# Design review: a minibinder against an antitoxin SocA-like Panacea domain-containing protein

The target is an antitoxin SocA-like Panacea domain-containing protein from Lachnospiraceae.

Target sequence: MIHNALDIAKYIINKCTLDEMPISDLQLQKILYFIQVNFIRQFNSPAFNNKMIAKQYGPVVSDVYAEYKIYGAMPICLLYDDVAEFTSEEKTVADWVIERCRSLNPWELVAKSHVPDGPWSKTKLESEIEMSLVRDYAINGIG

Starting binder sequence: MKISSEDAAVEVLYYMEVNNPDMLDNFDPDDPEVKAFVKEKAEEFGAEDPEEVFELLKEVLKR

Computed backbone of the complex, before any changes:
Amino acid sequence: MIHNALDIAKYIINKCTLDEMPISDLQLQKILYFIQVNFIRQFNSPAFNNKMIAKQYGPVVSDVYAEYKIYGAMPICLLYDDVAEFTSEEKTVADWVIERCRSLNPWELVAKSHVPDGPWSKTKLESEIEMSLVRDYAINGIG
Amino acid sequence: MKISSEDAAVEVLYYMEVNNPDMLDNFDPDDPEVKAFVKEKAEEFGAEDPEEVFELLKEVLKR
């Protein structure tokens, strides 16, 4: 099922706040990217269709960045009533990505999004990362 | 309290995105004004090692 990236972002924030491990916007952006990769890998369908831009610090979902950039490096300790409604299978994949990514050093996450021959590496800075590149990486890459 | 070099690097990065976007877009680690700016902001955000913050940004912002 395709969701709005902001609703997925709210799901991520809620889970991390409730788990008492709140995350920053940088972590949020990388988690969204890896959720997208893993949804394509596991379900052959993207989690969202919102644009991702190739920033110098990796893929960024513009709509989500606009909402949370004001937090800087501060943890986003928010709770939302309405978040993305995942199926059980989607929730399993999303939660696995969230838990794996939030325990990593944020700069290690950036490095993983910069993998050679990956979607970010093939996209001109400040340009949209094409879905076809993300799909190719999800199917053929490791990560 | 002091913050880690990684957290300070994120704070400086996001500060530049909002307040100095041209410096970020054209990030030149060999420009002494850029280096001084990053170290000054890192210190303002509570970093104990502004040089390490600069080195993190330099490494991450390479293409």
């Amino acid at each position: 099922m395709i969701h709005n990236a902001l609703d997925i972002a709210k799901y991520i924030i809620n889970k991390c706040t409730l788990d008492e491990m709140p995350i920053s916007d940088l972590q949020l952006q990388k988690i969204l990217y890896f959720i997208q990769v893993n949804f394509i890998r596991q379900f052959n369908s993207p989690a969202f269709n919102n644009k991702m831009i190739a920033k110098q610090y990796g893929p960024v979902v513009s709509d989500v960045y606009a909402e949370y950039k004001i937090y800087g490096a501060m943890p986003i300790c928010l709770l939302y009533d309405d978040v993305a409604e995942f199926t059980s299978e989607e929730k399993t994949v999303a939660d696995w990505v969230i838990e794996r990514c939030r325990s990593l050093n944020p700069w290690e996450l950036v490095a993983k999004s910069h993998v050679p021959d990956g979607p970010w590496s093939k996209t001109k800075l400040e340009s949209e990362i094409e879905m076809s590149l993300v799909r190719d990486y999800a199917i053929n890459g490791i990560g | 309290m002091k913050i880690s070099s990684e957290d300070a690097a994120v704070e400086v990065l996001y500060y530049m995105e909002v307040n100095n976007p041209d410096m970020l877009d054209n990030f030149d680690p060999d420009d002494p004004e850029v280096k001084a700016f990053v170290k000054e902001k890192a210190e303002e955000f509570g970093a104990e090692d502004p040089e390490e913050v600069f080195e993190l940004l330099k490494e991450v912002l390479k293409r």

All structures and effects described here are predictions, and none rests on a binding measurement.

## Variant 1: V10A

Predicted binding is reduced when V10, in the binder's first helix, becomes alanine. The replacement removes most of a small hydrophobic side chain. Neither the starting design nor the variant is placed reliably on the target, so the loss cannot be traced to a contact. The starting design remains the parent, the best design so far and the one on which the next variant is built.

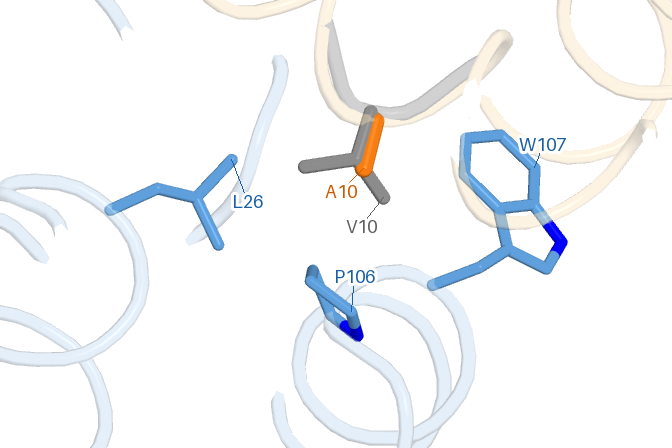
V10A near target L26, P106 and W107, with the old binder overlaid on the new pose, the old side chain in gray, the new one in orange and target residues in blue. In every panel, a dashed line is a polar contact in that particular model; the text counts only contacts that most of the models share.

## Variant 2: E11V

E11V leaves predicted binding essentially unchanged. It exchanges an acidic side chain in the first helix for a branched hydrophobic one. The binder's position on the target stays uncertain, so this says little about what the site prefers, and E11 is retained.

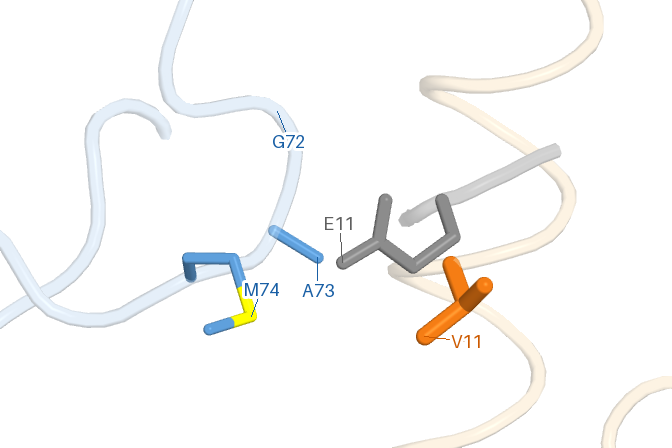
E11V with target G72, A73 and M74.

## Variant 3: L61E

With L61E, in the fourth helix, predicted binding is again about the same. Trading a hydrocarbon side chain for a negative charge is a substantial chemical change, but neither design has a dependable pose in which to judge it. The parent keeps L61.

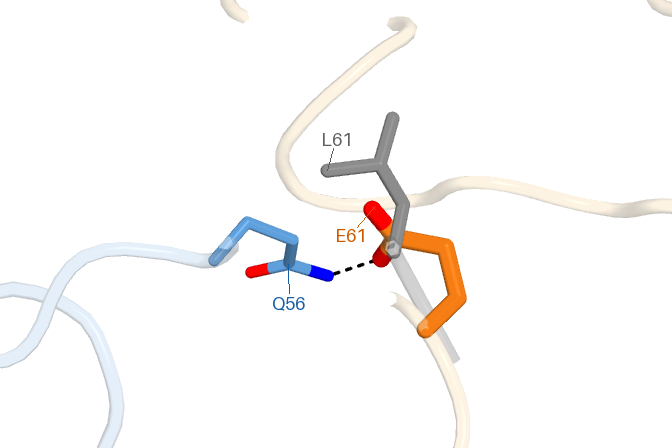
L61E beside target Q56.

## Variant 4: V10F/E17I/L24T/R63Y

The calculation disfavors V10F/E17I/L24T/R63Y. The first helix gains an aromatic ring and loses an acid, the second helix exchanges leucine for a smaller polar residue, and the terminal arginine becomes tyrosine. With no trustworthy pose before or after, the loss cannot be assigned to any one replacement, and none is kept.

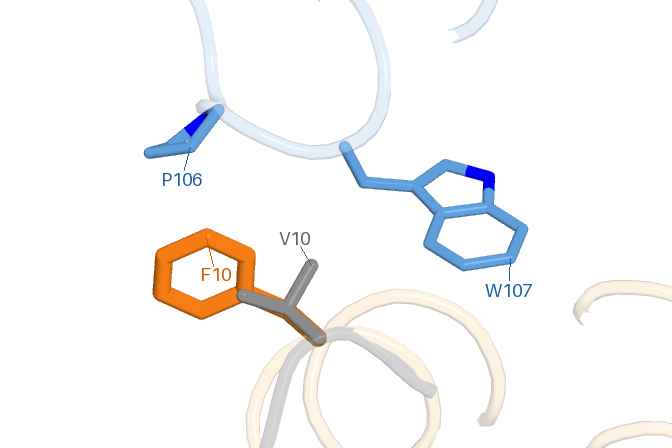
V10F near target P106 and W107, with the old binder overlaid on the new pose.

## Variant 5: E6V/E11Q/Y14V/F27H

Predicted binding is also reduced by E6V/E11Q/Y14V/F27H. These replacements remove two negative charges and a tyrosine ring from the first helix, and make loop residue 27 more polar. The pose is still unresolved, so contacts offer no explanation. The starting design stays as the parent.

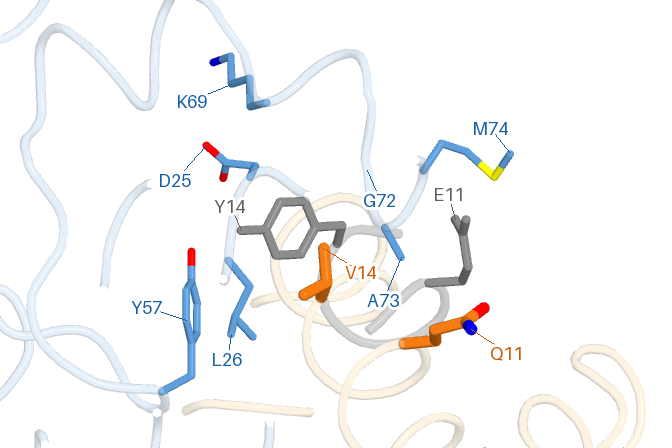
Y14V and E11Q with target D25, L26, Y57, K69, G72, A73 and M74.

## Variant 6: S5A

S5A improves predicted binding and becomes the new parent. The binder now takes a defined position on the target, although A5 itself makes no consistent contact with it. Alanine generally suits a helix better than serine does, so the replacement may steady the first helix, but the contacts do not show the cause.

In this pose the first helix supplies much of the interface. Binder E6, V10 and L13 lie against target W107, while binder E11 meets target G72 and A73, and binder E17 pairs with target K55. Binder L24 and L61 both touch target Q56.

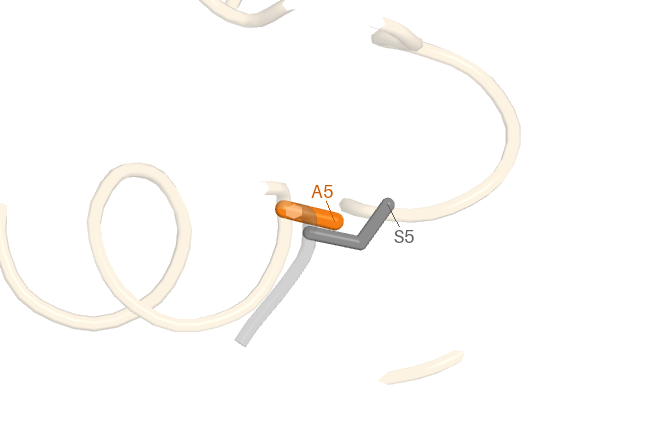
S5A, with no target residue near enough to be drawn.

## Variant 7: E6A/E11A/L13F/L24N

E6A/E11A/L13F/L24N is disfavored by the calculation, and the defined pose is lost. All four positions touch the target in the parent. Binder E6 hydrogen-bonds to target N105 and lies against W107, with which it also forms a backbone hydrogen bond. Binder E11 rests on target G72 and A73 and hydrogen-bonds to the A73 backbone. Binder L13 contacts target Y57 and W107, and binder L24 contacts target Q56.

The alanines remove polar groups, phenylalanine adds bulk beside the target's aromatic rings, and asparagine replaces a hydrophobic surface. Any of these could contribute, and the S5A parent is retained.

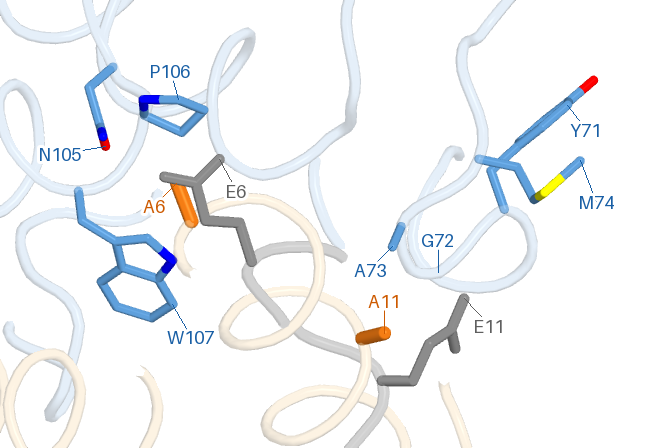
E6A and E11A with target Y71 to M74 and N105 to W107.

## Variant 8: E6W/E11V/L24K/D25G

Predicted binding is sharply reduced by E6W/E11V/L24K/D25G, which has no reliable pose. A bulky ring replaces the glutamate next to target N105 and W107, valine cannot offer a side-chain hydrogen bond to target A73, and lysine brings a charge to the contact with target Q56.

Removing binder D25 might ease repulsion from target E126, but glycine also tends to weaken a helix. These effects cannot be separated, and the earlier neutral result for E11V comes from a parent with no defined pose. All four replacements are discarded.

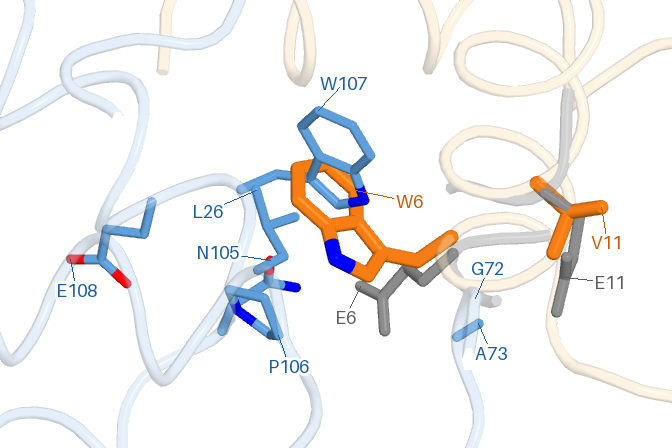
E11V and E6W overlaid on the parent's pose, with target L26, G72, A73 and N105 to E108.

## Variant 9: E17Q

E17Q reduces predicted binding. In the parent, binder E17 forms a salt bridge with target K55, hydrogen-bonds to Y57 and rests against Y65, while also lying near the like-charged target E126. Glutamine keeps roughly the same shape without the charge, and the pose becomes uncertain. This suggests that attraction to K55 is worth more than relief from E126. The parent keeps its acid.

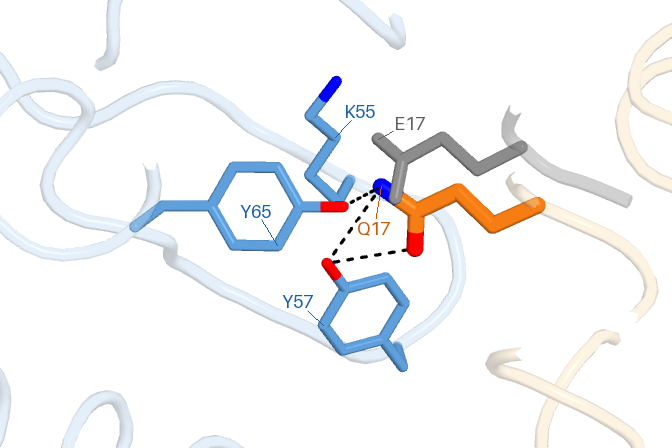
E17Q with target K55, Y57 and Y65.

## Variant 10: E6H

The calculation disfavors E6H, and the binder again loses its clear placement. Histidine replaces the flexible acid that hydrogen-bonds to target N105 and lies along W107. Its ring may fit this spot poorly, or the lost charge may matter in this parent, but without a pose these remain conjectures. E6 stays.

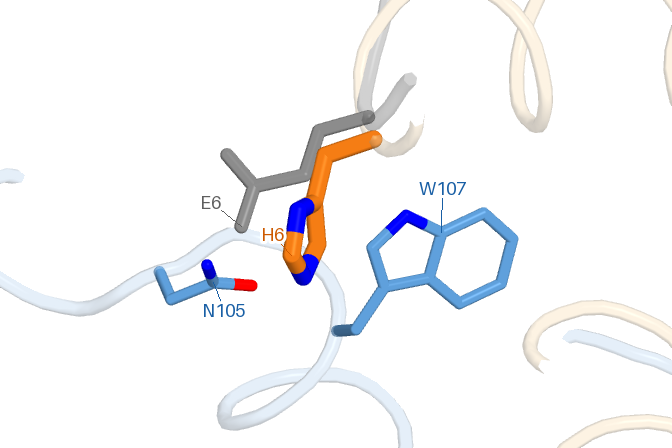
E6H with target N105 and W107.

## Variant 11: L61K

With L61K, predicted binding is reduced. Binder L61 sits against target Q56 and forms a backbone hydrogen bond with it, whereas the lysine variant has no dependable pose. A charged side chain may serve this contact less well than a hydrophobic one. The neutral L61E result does not test that idea, since its parent had no defined interface to lose. Lysine is not adopted.

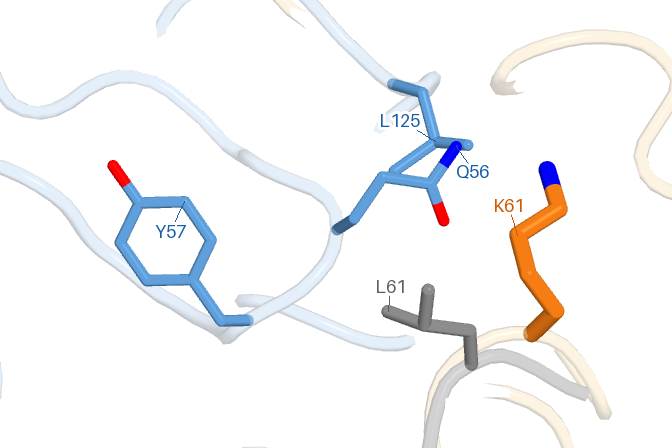
L61K with target Q56, Y57 and L125.

## Variant 12: E17F

Predicted binding is greatly reduced by E17F, and no clear pose remains. Phenylalanine can form neither the salt bridge to target K55 nor the hydrogen bond to Y57, and it puts a large nonpolar ring among polar groups. The loss exceeds that for E17Q, which is consistent with a site that prefers both charge and hydrogen bonding. The neighboring target tyrosines do not appear to make an aromatic residue suitable here. The S5A parent stands.

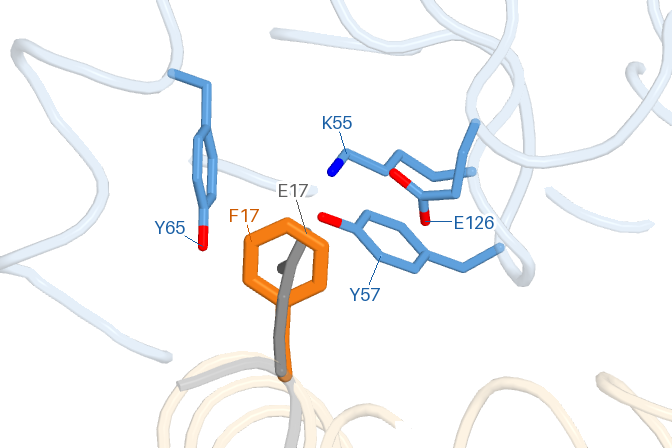
E17F overlaid on the parent's pose, with target K55, Y57, Y65 and E126.

## Variant 13: V10I/E11N/E17D/L61F

V10I/E11N/E17D/L61F is favored by the calculation, and all four replacements join S5A in the new parent. Binder I10 keeps valine's contacts with target A73 and W107 and extends to L26. Binder N11 preserves the hydrogen bond to the target A73 backbone but gives up packing against G72 and A73.

Binder D17 retains the salt bridge to target K55 and the hydrogen bond to Y57. It now also packs against K55 and hydrogen-bonds to Y65 instead of resting on it, though target E126 is still close. Binder F61 stays against target Q56 without the earlier backbone hydrogen bond, while binder L24 gains such a bond to Q56.

Fuller hydrophobic packing and a better-placed acid are plausible reasons for the gain, but no replacement is tested alone, so the credit belongs to the set.

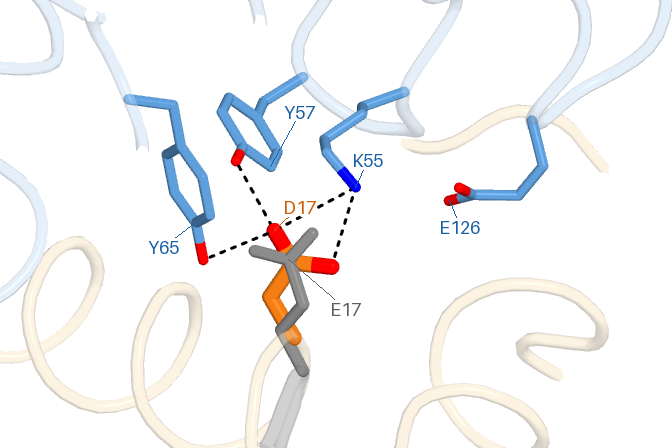
E17D with target K55, Y57, Y65 and E126.

## Variant 14: Y14Q

Y14Q brings a large reduction in predicted binding. Binder Y14, in the first helix, nestles among target D25, Y57, Y65, K69 and G72, and hydrogen-bonds to target D25 and the backbone of L26. Glutamine can form hydrogen bonds but lacks the broad, rigid ring, and the variant has no settled pose. Polarity alone seems insufficient for this pocket, and Y14 is retained.

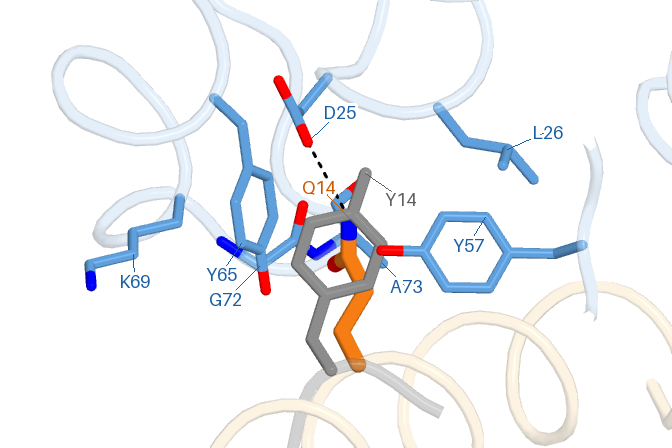
Y14Q with target D25, L26, Y57, Y65, K69, G72 and A73.

## Variant 15: Y14W

The calculation strongly disfavors Y14W as well, and the pose is again lost. Tryptophan is aromatic, but it is larger than tyrosine and has no hydroxyl to offer target D25 and the L26 backbone. Together with Y14Q, this suggests that the pocket needs both a ring of tyrosine's size and a polar group at its tip. The parent is unchanged.

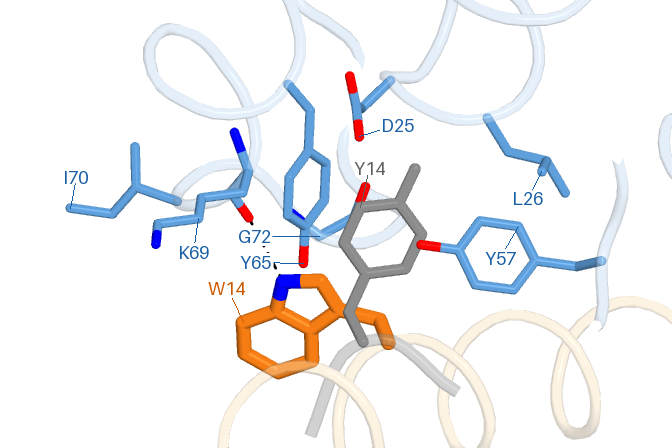
Y14W with target D25, L26, Y57, Y65, K69, I70 and G72.

## Variant 16: L24I

Predicted binding is reduced by L24I, in the second helix, although the pose holds. Binder I24 keeps the backbone hydrogen bond to target Q56 but no longer packs against it. Elsewhere, binder V60 gains contact with target Y57, and binder L56 loses contact with target W107.

Isoleucine is about as hydrophobic as leucine but branches closer to the backbone. Shape is therefore the likely issue, with a small shift spreading to the fourth helix. L24 is kept.

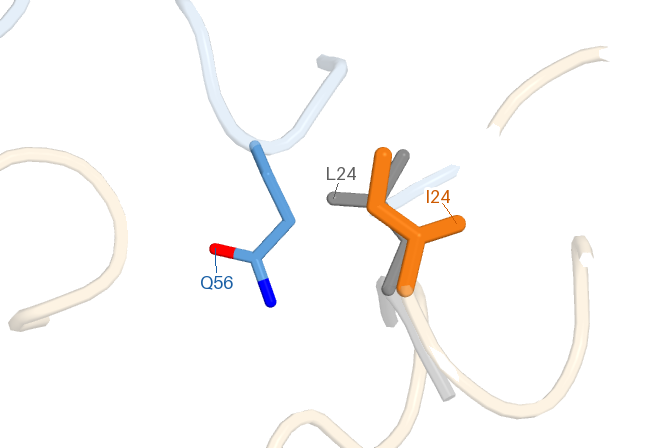
L24I beside target Q56.

## Variant 17: L13V

L13V greatly improves predicted binding and is carried into the new parent. In the preceding parent, binder L13 touches only target Y57, whereas the smaller valine contacts both Y57 and W107. Binder L24 also gains packing against target Y57, and binder F61 now reaches target Y57 and W107.

A shorter side chain in the first helix apparently lets the second and fourth helices settle closer to these rings. That reading agrees with the loss for the variant containing the bulkier L13F, although other replacements accompany it there.

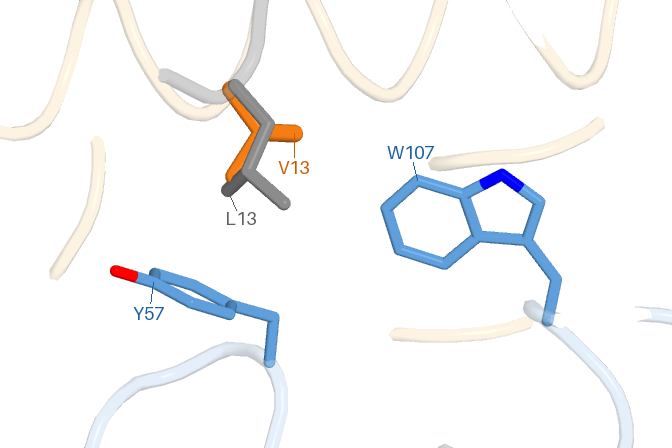
L13V with target Y57 and W107.

## Variant 18: E6V

Predicted binding is about unchanged with E6V. In this parent, binder E6 lies against target W107 and forms a backbone hydrogen bond with it, but no longer bonds to N105. Valine preserves both W107 interactions and adds contact with target P106, to no clear benefit. The acid thus appears dispensable in this setting, which differs from the one in which E6H is disfavored. The parent keeps E6.

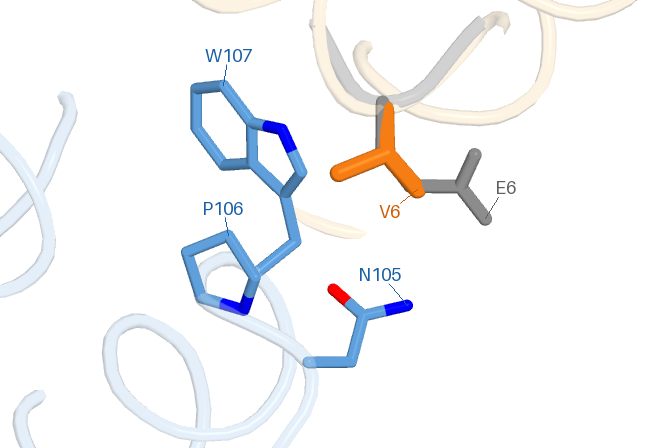
E6V with target N105, P106 and W107.

## The resulting design

The best design overall is variant 17, which carries S5A/V10I/E11N/L13V/E17D/L61F. Its predicted binding is greatly improved over the start, and its interface is modelled with confidence.

Final binder sequence: MKISAEDAAINVVYYMDVNNPDMLDNFDPDDPEVKAFVKEKAEEFGAEDPEEVFELLKEVFKR

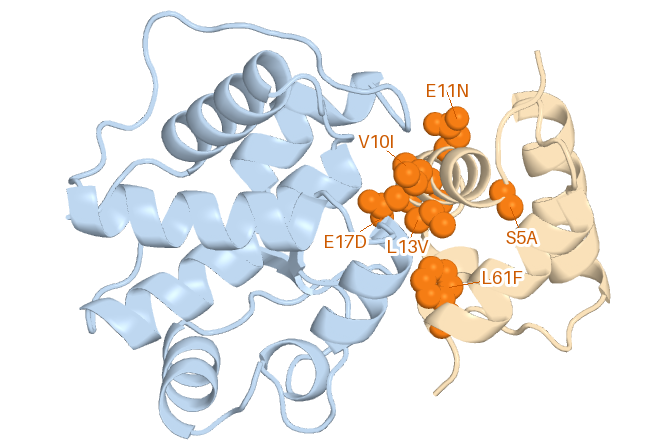
The whole final complex, with the target in pale blue, the binder in pale orange and the side chains that differ from the start as orange spheres.

## What this target wants from a binder

The predictions favor a first helix that carries most of the interface, with tyrosine at binder position 14 and an acid at 17. Y14 fills the pocket around target D25, Y57, Y65 and K69, while D17 pairs with target K55 and hydrogen-bonds to Y57 and Y65.

They also favor closely fitted hydrophobic side chains around target W107 and Y57. Binder A9, I10, L56, L57 and V60 cover W107, and binder V13 and F61 touch both rings. The compact valine at 13 gives the largest single predicted gain. Binder L24 packs against target Q56 and Y57, and N11 supplies a hydrogen bond to the target A73 backbone. Alanine is favored over serine at binder position 5 without any steady contact, and position 6 accepts glutamate or valine in the final setting.

The calculations argue against glutamine or tryptophan at 14, loss of the charge at 17 and isoleucine at 24. In earlier parents they also disfavor alanine at 10, histidine at 6 and lysine at 61. Binder D17 and D25 both remain near the like-charged target E126, but no variant shows a predicted benefit from removing either charge.